The target was a DUF1801 domain-containing protein from Flavicella.

Target sequence: MELNSLDAFYDKLQEPTKSCLLAIRQLLLSYDTDICELKKYGLPFFYYKKKAFCYLWKDKKSQEPYIGIHRGYLIEHPKLIKGTRTRIKIFPIHPEQDIDKDTLFEILDLAKLHYK

Starting nanobody, numbered sequentially along the chain: QVQLQESGGGLVQAGGSLRLSCAASGSISSIFAMGWYRQAPGKLRELVAAIFSDDGTNYADSVKGRFTISRDNAKNTVYLQMNSLKAEDTAVYYCNADSIGGVKDSEYWGQGTQVTVSS

Predicted structure:
């Protein structure tokens, strides 16, 4: 219920991160028509089957953006990073590079298997 | 199940400080984020601050520079240090936790604690 605040999240970003994350937003929404976006903890969260599926943020130290995969603990993929996390794994985003859509969708396919 | 126990609210003079605590118990390994929301009479509940399991933090613009969220992993407790309090900070503050996995992915709320800032 914070529609204007979601647009504000993206609008506050500096280029090239802004354009990159807006493109990723559209890829996530287009990936499956049952995915919806809402604001949680001040961030864009994407829900599938009424449960949190992934979210967009940035690494505290590096300030590099990433996609957080909520049920990352249930899947293995060489591009997913667990770090010190218990459940979430992240897919790092490099705003100066082309979005690796094929790898992203491969990861989302794996994650989607764990939702009813 | 996650249980949240809040403490630290009260009456404080404008310009003063308070520290809120939220102790989590139960299935705490499944918690990926905890935070504080607040609600003043006649207003919608709004985010104040959040802390993620990787120690990333996020703040509402209205509290940046004045409030600090932190975590003590040994006590499974999240804190909100509120400095330079203003009348507009008067609200009921709610601890929130979001868990992933298990039987239910669930969002949990504390009972709320009143913070009143007098001018």
């Amino acid at each position: 219920m914070e529609l204007n605040s979601l647009d504000a999240f993206y609008d506050k970003l500096q280029e090239p991160t802004k354009s990159c994350l807006l493109a990723i937003r559209q890829l996530l929404l287009s990936y499956d028509t049952d995915i919806c976006e809402l604001k949680k903890y001040g961030l864009p969260f994407f829900y599938y089957k009424k449960k949190a599926f992934c979210y967009l943020w940035k690494d505290k130290k590096s300030q590099e953006p990433y996609i957080g995969i909520h049920r990352g603990y249930l899947i293995e993929h060489p591009k997913l990073i667990k770090g010190t996390r218990t459940r979430i794994k992240i897919f790092p985003i490099h705003p100066e590079q082309d979005i690796d859509k094929d790898t992203l969708f491969e990861i989302l396919d794996l994650a989607k298997l764990h939702y009813k | 199940q996650v249980q949240l126990q809040e403490s630290g609210g009260g009456l404080v003079q404008a310009g003063g400080s308070l520290r809120l605590s939220c102790a989590a118990s139960g299935s705490i390994s499944s918690i990926f984020a905890m935070g504080w929301y607040r609600q003043a009479p006649g207003k919608l509940r709004e985010l104040v601050a959040a802390i993620f399991s990787d120690d990333g933090t996020n703040y509402a613009d209205s509290v940046k520079g004045r409030f600090t969220i932190s975590r003590d992993n040994a006590k499974n407790t999240v804190y909100l240090q509120m400095n330079s309090l203003k009348a507009e900070d008067t609200a009921v503050y709610y601890c929130n936790a979001d868990s992933i996995g298990g039987v239910k992915d669930s969002e949990y709320w504390g009972q709320g604690t009143q913070v009143t800032v007098s001018s």

All structures and changes in binding described here were predicted by computation, and none was measured.

Round 1 changed the nanobody's F to L at position 32 in CDR1 and N to Y at position 58 in CDR2, and predicted binding was greatly reduced. F32 had rested against the target's F45, H70 and I88, and the smaller leucine lost H70. Tyrosine at 58 gave up a hydrogen bond to the backbone of target Y41 and a contact with W57, lying against Y41 and G42 instead. The nanobody's framework Y37 also lost its hold on Y41. Either mutation could have been responsible, and the starting design remained the baseline.

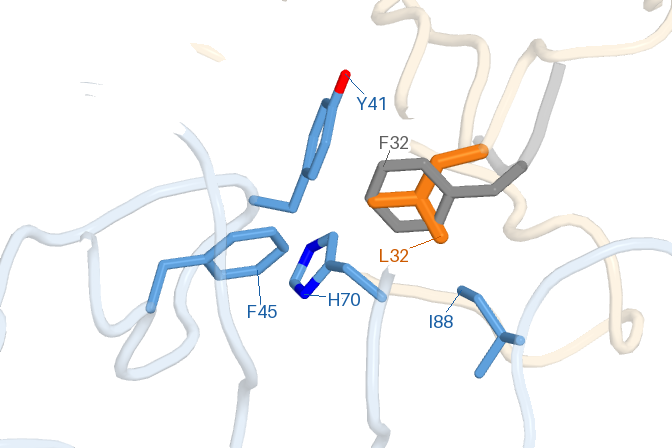
F to L at position 32 beside target Y41, F45, H70 and I88, with the old side chain gray, the new one orange and target residues blue. In every panel, a dashed line is a polar contact in that particular model; the discussion ignores those that don't recur across predictions.

In round 2, S to Y at position 30 in CDR1 and D to Q at position 105 in CDR3 left predicted binding essentially unchanged. The tyrosine stacked and hydrogen-bonded with target R87, which serine had only grazed. Glutamine exchanged a salt bridge with target R71 for contact with target A52, including a bond to its backbone. Gains and losses may have cancelled, and neither mutation was kept.

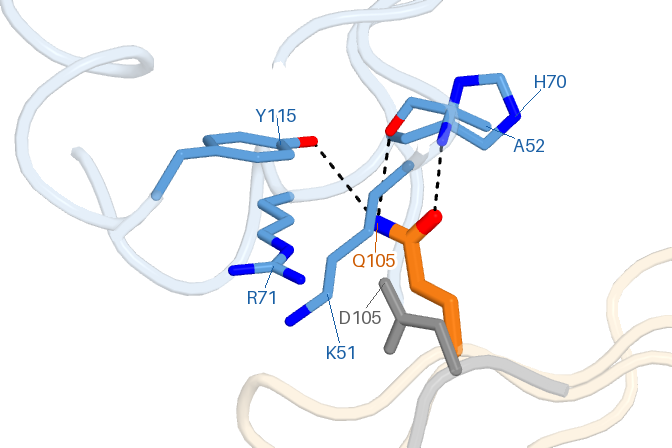
D to Q at position 105, with target K51, A52, H70, R71 and Y115.

Round 3 made two CDR3 mutations, N to I at position 96 and A to V at position 97, with no real change in predicted binding. Isoleucine still touched target Y41 but could not form asparagine's hydrogen bond, and valine made no lasting contact. The nanobody's F32 gained contact with Y41 while its D98 lost a backbone bond there. The hydrogen bond from position 96 therefore seemed dispensable in this setting. The baseline stood.

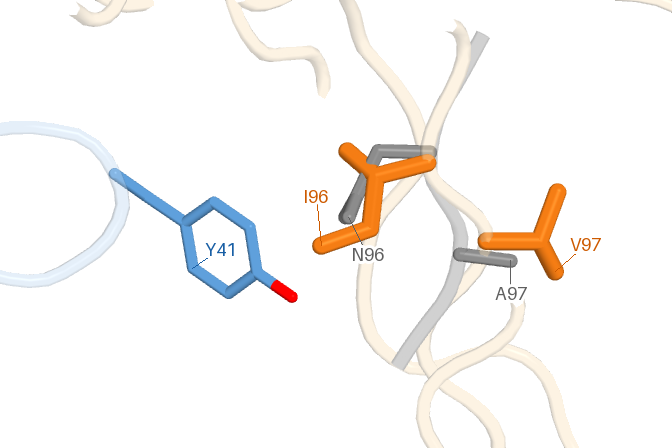
N to I at position 96 and A to V at position 97, with target Y41.

Round 4 paired I to D at position 100 with G to S at position 101, both in CDR3, and predicted binding was reduced. I100 had nestled among the target's H70, R87 and I88. Aspartate formed a salt bridge with R71 and hydrogen bonds to H70, Y73 and R87, but abandoned I88, while the serine hardly met the target. The new polar bonds probably did not repay the lost hydrophobic fit, although replacing a flexible glycine may also have had a cost.

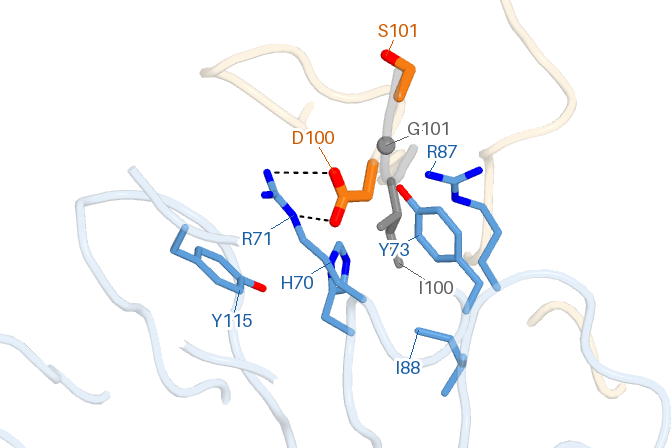
I to D at position 100 and G to S at position 101, with target H70, R71, Y73, R87 and I88.

With A to N at position 33 in CDR1 and F to D at position 52 in CDR2, round 5 sharply reduced predicted binding. The variant could not be placed reliably on the target, so its contacts were unknown. In the baseline both residues had touched target Y41, and F52 had also covered L43 and W57. Polar and charged groups would plausibly be costly to bury against such a hydrophobic surface.

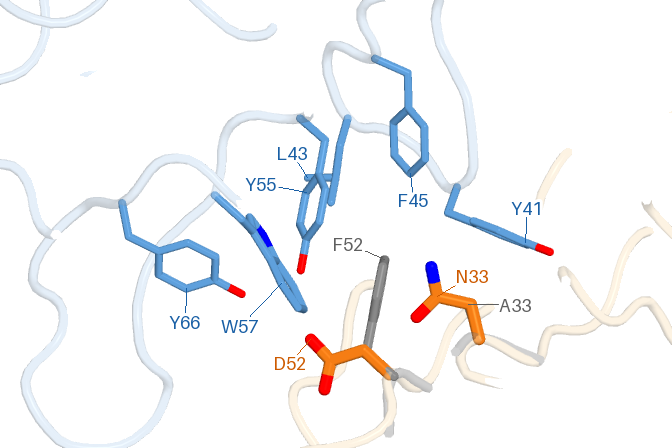
F to D at position 52 and A to N at position 33, laid onto the earlier design's pose, with target Y41, L43, F45, Y55 and W57.

Round 6 tried F to L at position 52 with D to G at position 98 in CDR3, and predicted binding stayed about level. Leucine touched target Y55 in place of Y41, L43 and W57. Glycine lost the salt bridge to target K40 but kept the backbone hydrogen bond to Y41, and the nanobody's F32 gained contact with that tyrosine. This suggested that position 52 could accept a smaller side chain if it stayed hydrophobic. The pair was not adopted.

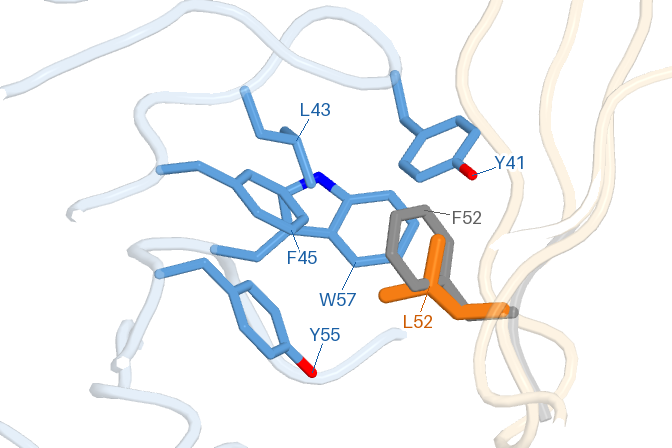
F to L at position 52, with target Y41, L43, F45, Y55 and W57.

Round 7 introduced S to D at position 30 and N to D at position 96, and predicted binding was reduced. Each aspartate found a salt bridge, D30 with target R87 and D96 with target K40, and D96 retained its hydrogen bond to Y41. The contacts did not explain the decline. One possibility was the cost of stripping water from a charge at 96, close to the nanobody's already acidic D98.

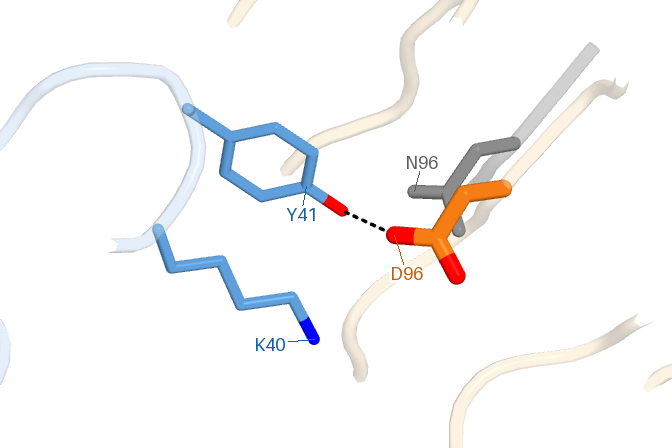
N to D at position 96, with target K40 and Y41.

In round 8, G to I at position 56 in CDR2 and E to G at position 107 in CDR3 reduced predicted binding. Isoleucine settled against target W57, which glycine had only brushed, while the nanobody's F52 left W57 for F45 and Y55. Position 107 lost a marginal contact with target K40. The branched side chain may have displaced F52, but the loss of glutamate could not be ruled out as the cause.

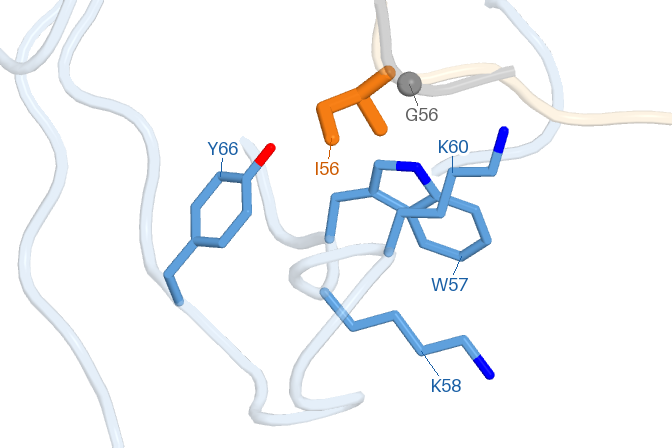
G to I at position 56, with target W57, K58, K60 and Y66.

Round 9 combined A to L at position 33 with D to K at position 54 in CDR2, and predicted binding was again reduced. Leucine touched target Y41 as alanine had, but the nanobody's F52 lost that contact, hinting at crowding. Lysine lay along target T84 and R85, where aspartate had formed a salt bridge with R85. Placing a positive charge beside that arginine was probably unfavorable too.

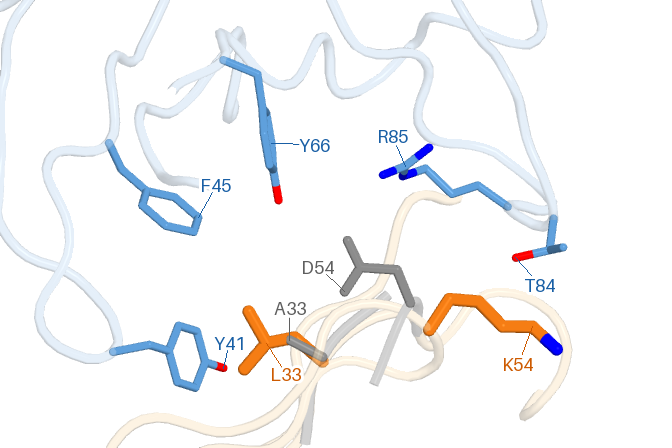
D to K at position 54 and A to L at position 33, with target Y41, F45, Y66, T84 and R85.

After G to N at position 56 and D to V at position 105 in round 10, predicted binding was much the same. Asparagine lay against the target's W57 and K60 and hydrogen-bonded to the backbone of its K58. Valine dropped the salt bridge with target R71 and gained nothing steady. A benefit at 56 might have been masked by a loss at 105, and the baseline was retained.

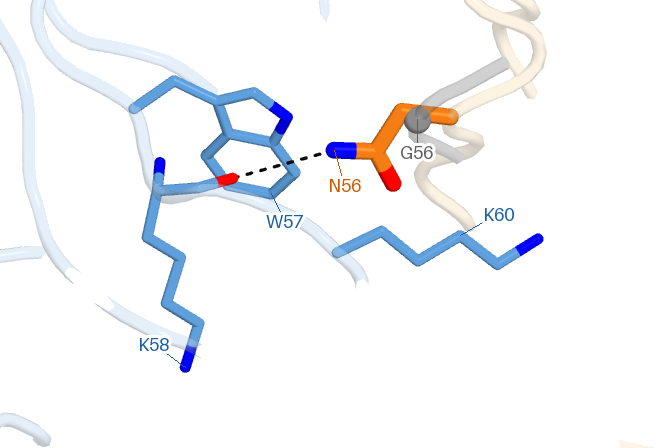
G to N at position 56, with target W57, K58 and K60.

Round 11 tested N to Y at position 96 with D to Q at position 105, which reduced predicted binding. Glutamine left target R71 and reached K51, A52, H70 and Y115 on the target. Tyrosine touched target Y41 without asparagine's hydrogen bond, and the nanobody's Y37 and A50 no longer sat snugly against Y41. Because the same glutamine had been tolerated in round 2, and isoleucine at 96 in round 3, the bulk of the tyrosine was the likelier cause.

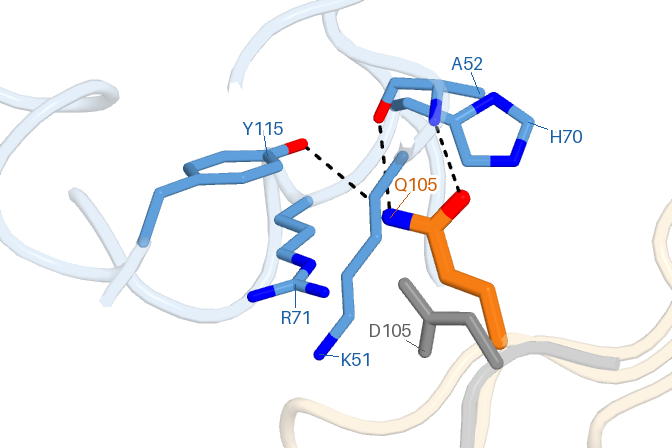
D to Q at position 105, with target K51, A52, H70, R71 and Y115.

Round 12 brought S to D at position 53 in CDR2 and V to D at position 103 in CDR3, and predicted binding improved. Neither original residue had made lasting contact. D53 lay against target R85 and hydrogen-bonded to both the backbone and side chain of T86, while D103 only skimmed target K51. The nanobody's F52 also extended its contacts to target F45 and Y55. An acid plausibly suited the basic loop around R85, though the two contributions were not separated. This variant became the baseline.

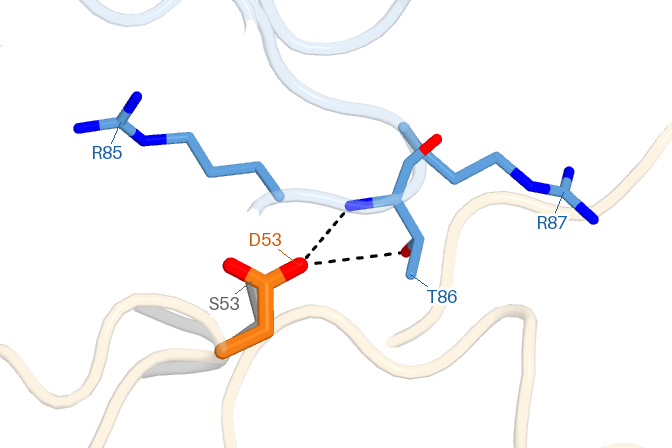
S to D at position 53, with target R85, T86 and R87.

On that baseline, round 13 added G to N at position 56 and D to G at position 98, and predicted binding improved further. Asparagine again met the target's W57, K60 and K58 backbone. Glycine traded the salt bridge with target K40 for a backbone hydrogen bond to Y41, and the nanobody's F32 closed against Y41, as in round 6. Both mutations had appeared in neutral pairs, so their value apparently depended on the accompanying changes. Both were carried forward into the new baseline.

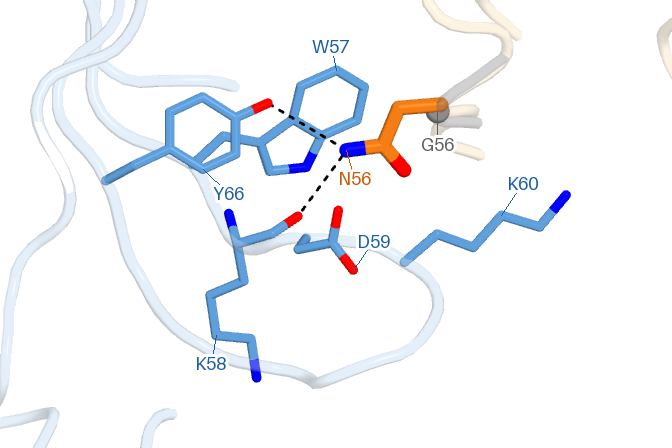
G to N at position 56, with target W57, K58, D59, K60 and Y66.

Round 14 changed F to Y at position 32 and A to W at position 33, and predicted binding was greatly reduced. Tryptophan spread across the target's Y41, F45, Y55, H70 and I88. However, Y32 lost the contacts phenylalanine had made with Y41 and F45, and the nanobody's F52 and N56 lost F45 and W57 respectively. The large ring seemed to take over space that its neighbors had already filled well.

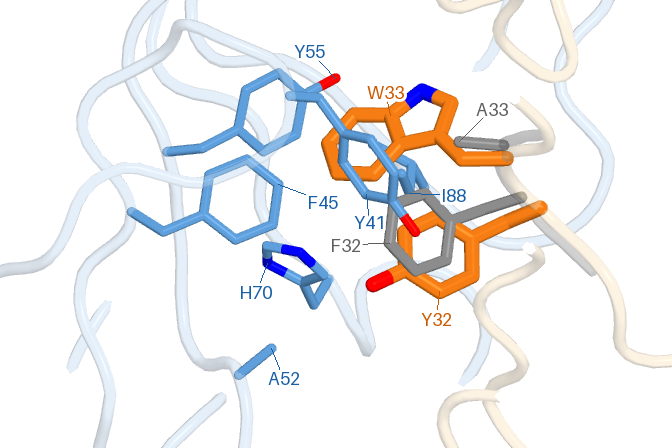
F to Y at position 32 and A to W at position 33, with target Y41, F45, A52, Y55, H70 and I88.

In round 15, N to L at position 58 and D to T at position 105 reduced predicted binding. Position 105 had no lasting contact in either this baseline or the variant. Leucine touched the target's Y41, L43 and W57 but could not hydrogen-bond to the Y41 backbone, and the nanobody's Y37 lost its grip on Y41. The same losses had accompanied tyrosine at 58 in round 1, suggesting that asparagine helped seat this target loop against the framework.

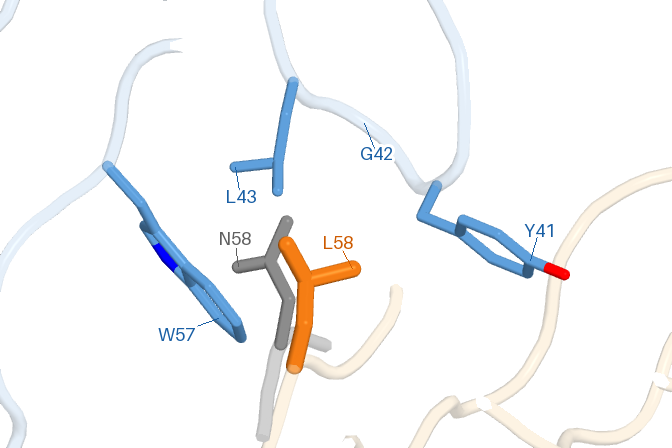
N to L at position 58, with target Y41, G42, L43 and W57.

Round 16 made A to P at position 33 and I to F at position 100, and predicted binding was heavily reduced. Phenylalanine kept target H70 and a backbone bond to R87, but lost isoleucine's close fit against R87 and I88. Proline still touched target Y41, yet the neighboring F32 lost both Y41 and F45. A distorted CDR1 backbone, a poorly fitting ring at 100, or both could have been the cause.

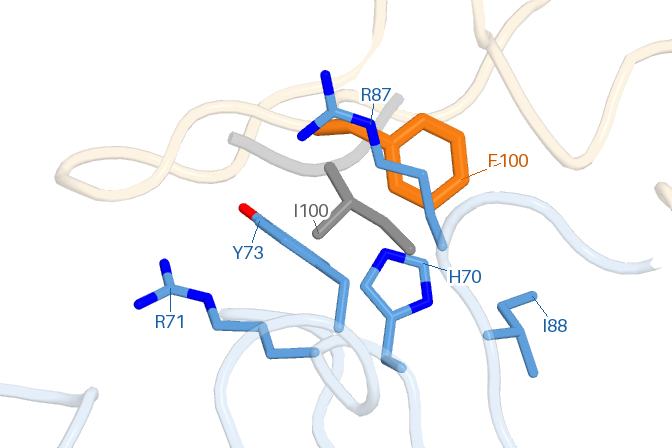
I to F at position 100, with target H70, R71, Y73, R87 and I88.

The best design was the one from round 13, carrying S to D at position 53, G to N at position 56, D to G at position 98 and V to D at position 103. Its interface was modelled with confidence, and its predicted binding was greatly improved over the start.

Final nanobody: QVQLQESGGGLVQAGGSLRLSCAASGSISSIFAMGWYRQAPGKLRELVAAIFDDDNTNYADSVKGRFTISRDNAKNTVYLQMNSLKAEDTAVYYCNAGSIGGDKDSEYWGQGTQVTVSS

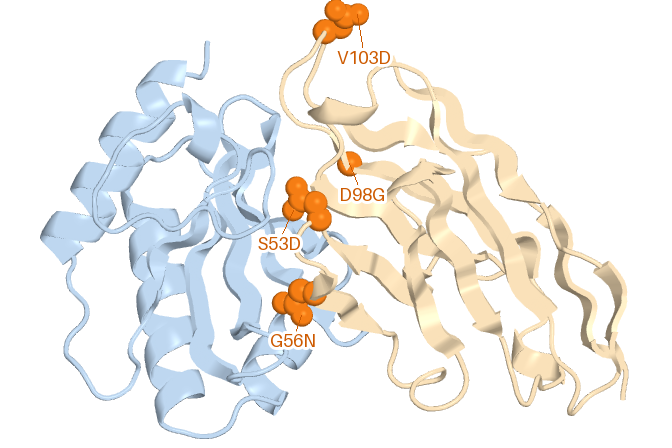
The whole final complex, with the target pale blue, the nanobody pale orange and side chains that differ from the start as orange spheres.

The predictions favored a close enclosure of target Y41, formed by the nanobody's F32, A33, Y37, L47, A50, F52 and N96, with hydrogen bonds from Y37, N58, N96 and the backbone of G98. They favored a small residue at 33, asparagine at 58 and hydrophobic side chains at 32, 52 and 100. F32 and F52 covered the target's aromatic surface, and I100 fitted among its H70, R87 and I88.

Around that core, the predictions favored acids at 53 and 54 facing target R85 and T86, and asparagine at 56 reaching the target's K58 backbone. Nanobody D61 and E107 also paired with target K12 and K40, while position 105 appeared comparatively permissive.

Since every mutation was tested in a pair, the cautions were inferences: avoid larger residues or proline at 33, replacements at 32 or 58, charge at 52, 96 or 100, aromatic bulk at 96 or 100, isoleucine at 56 and lysine at 54. Added salt bridges or broader contact did not by themselves improve predicted binding, and both improvements left the enclosure of target Y41 intact.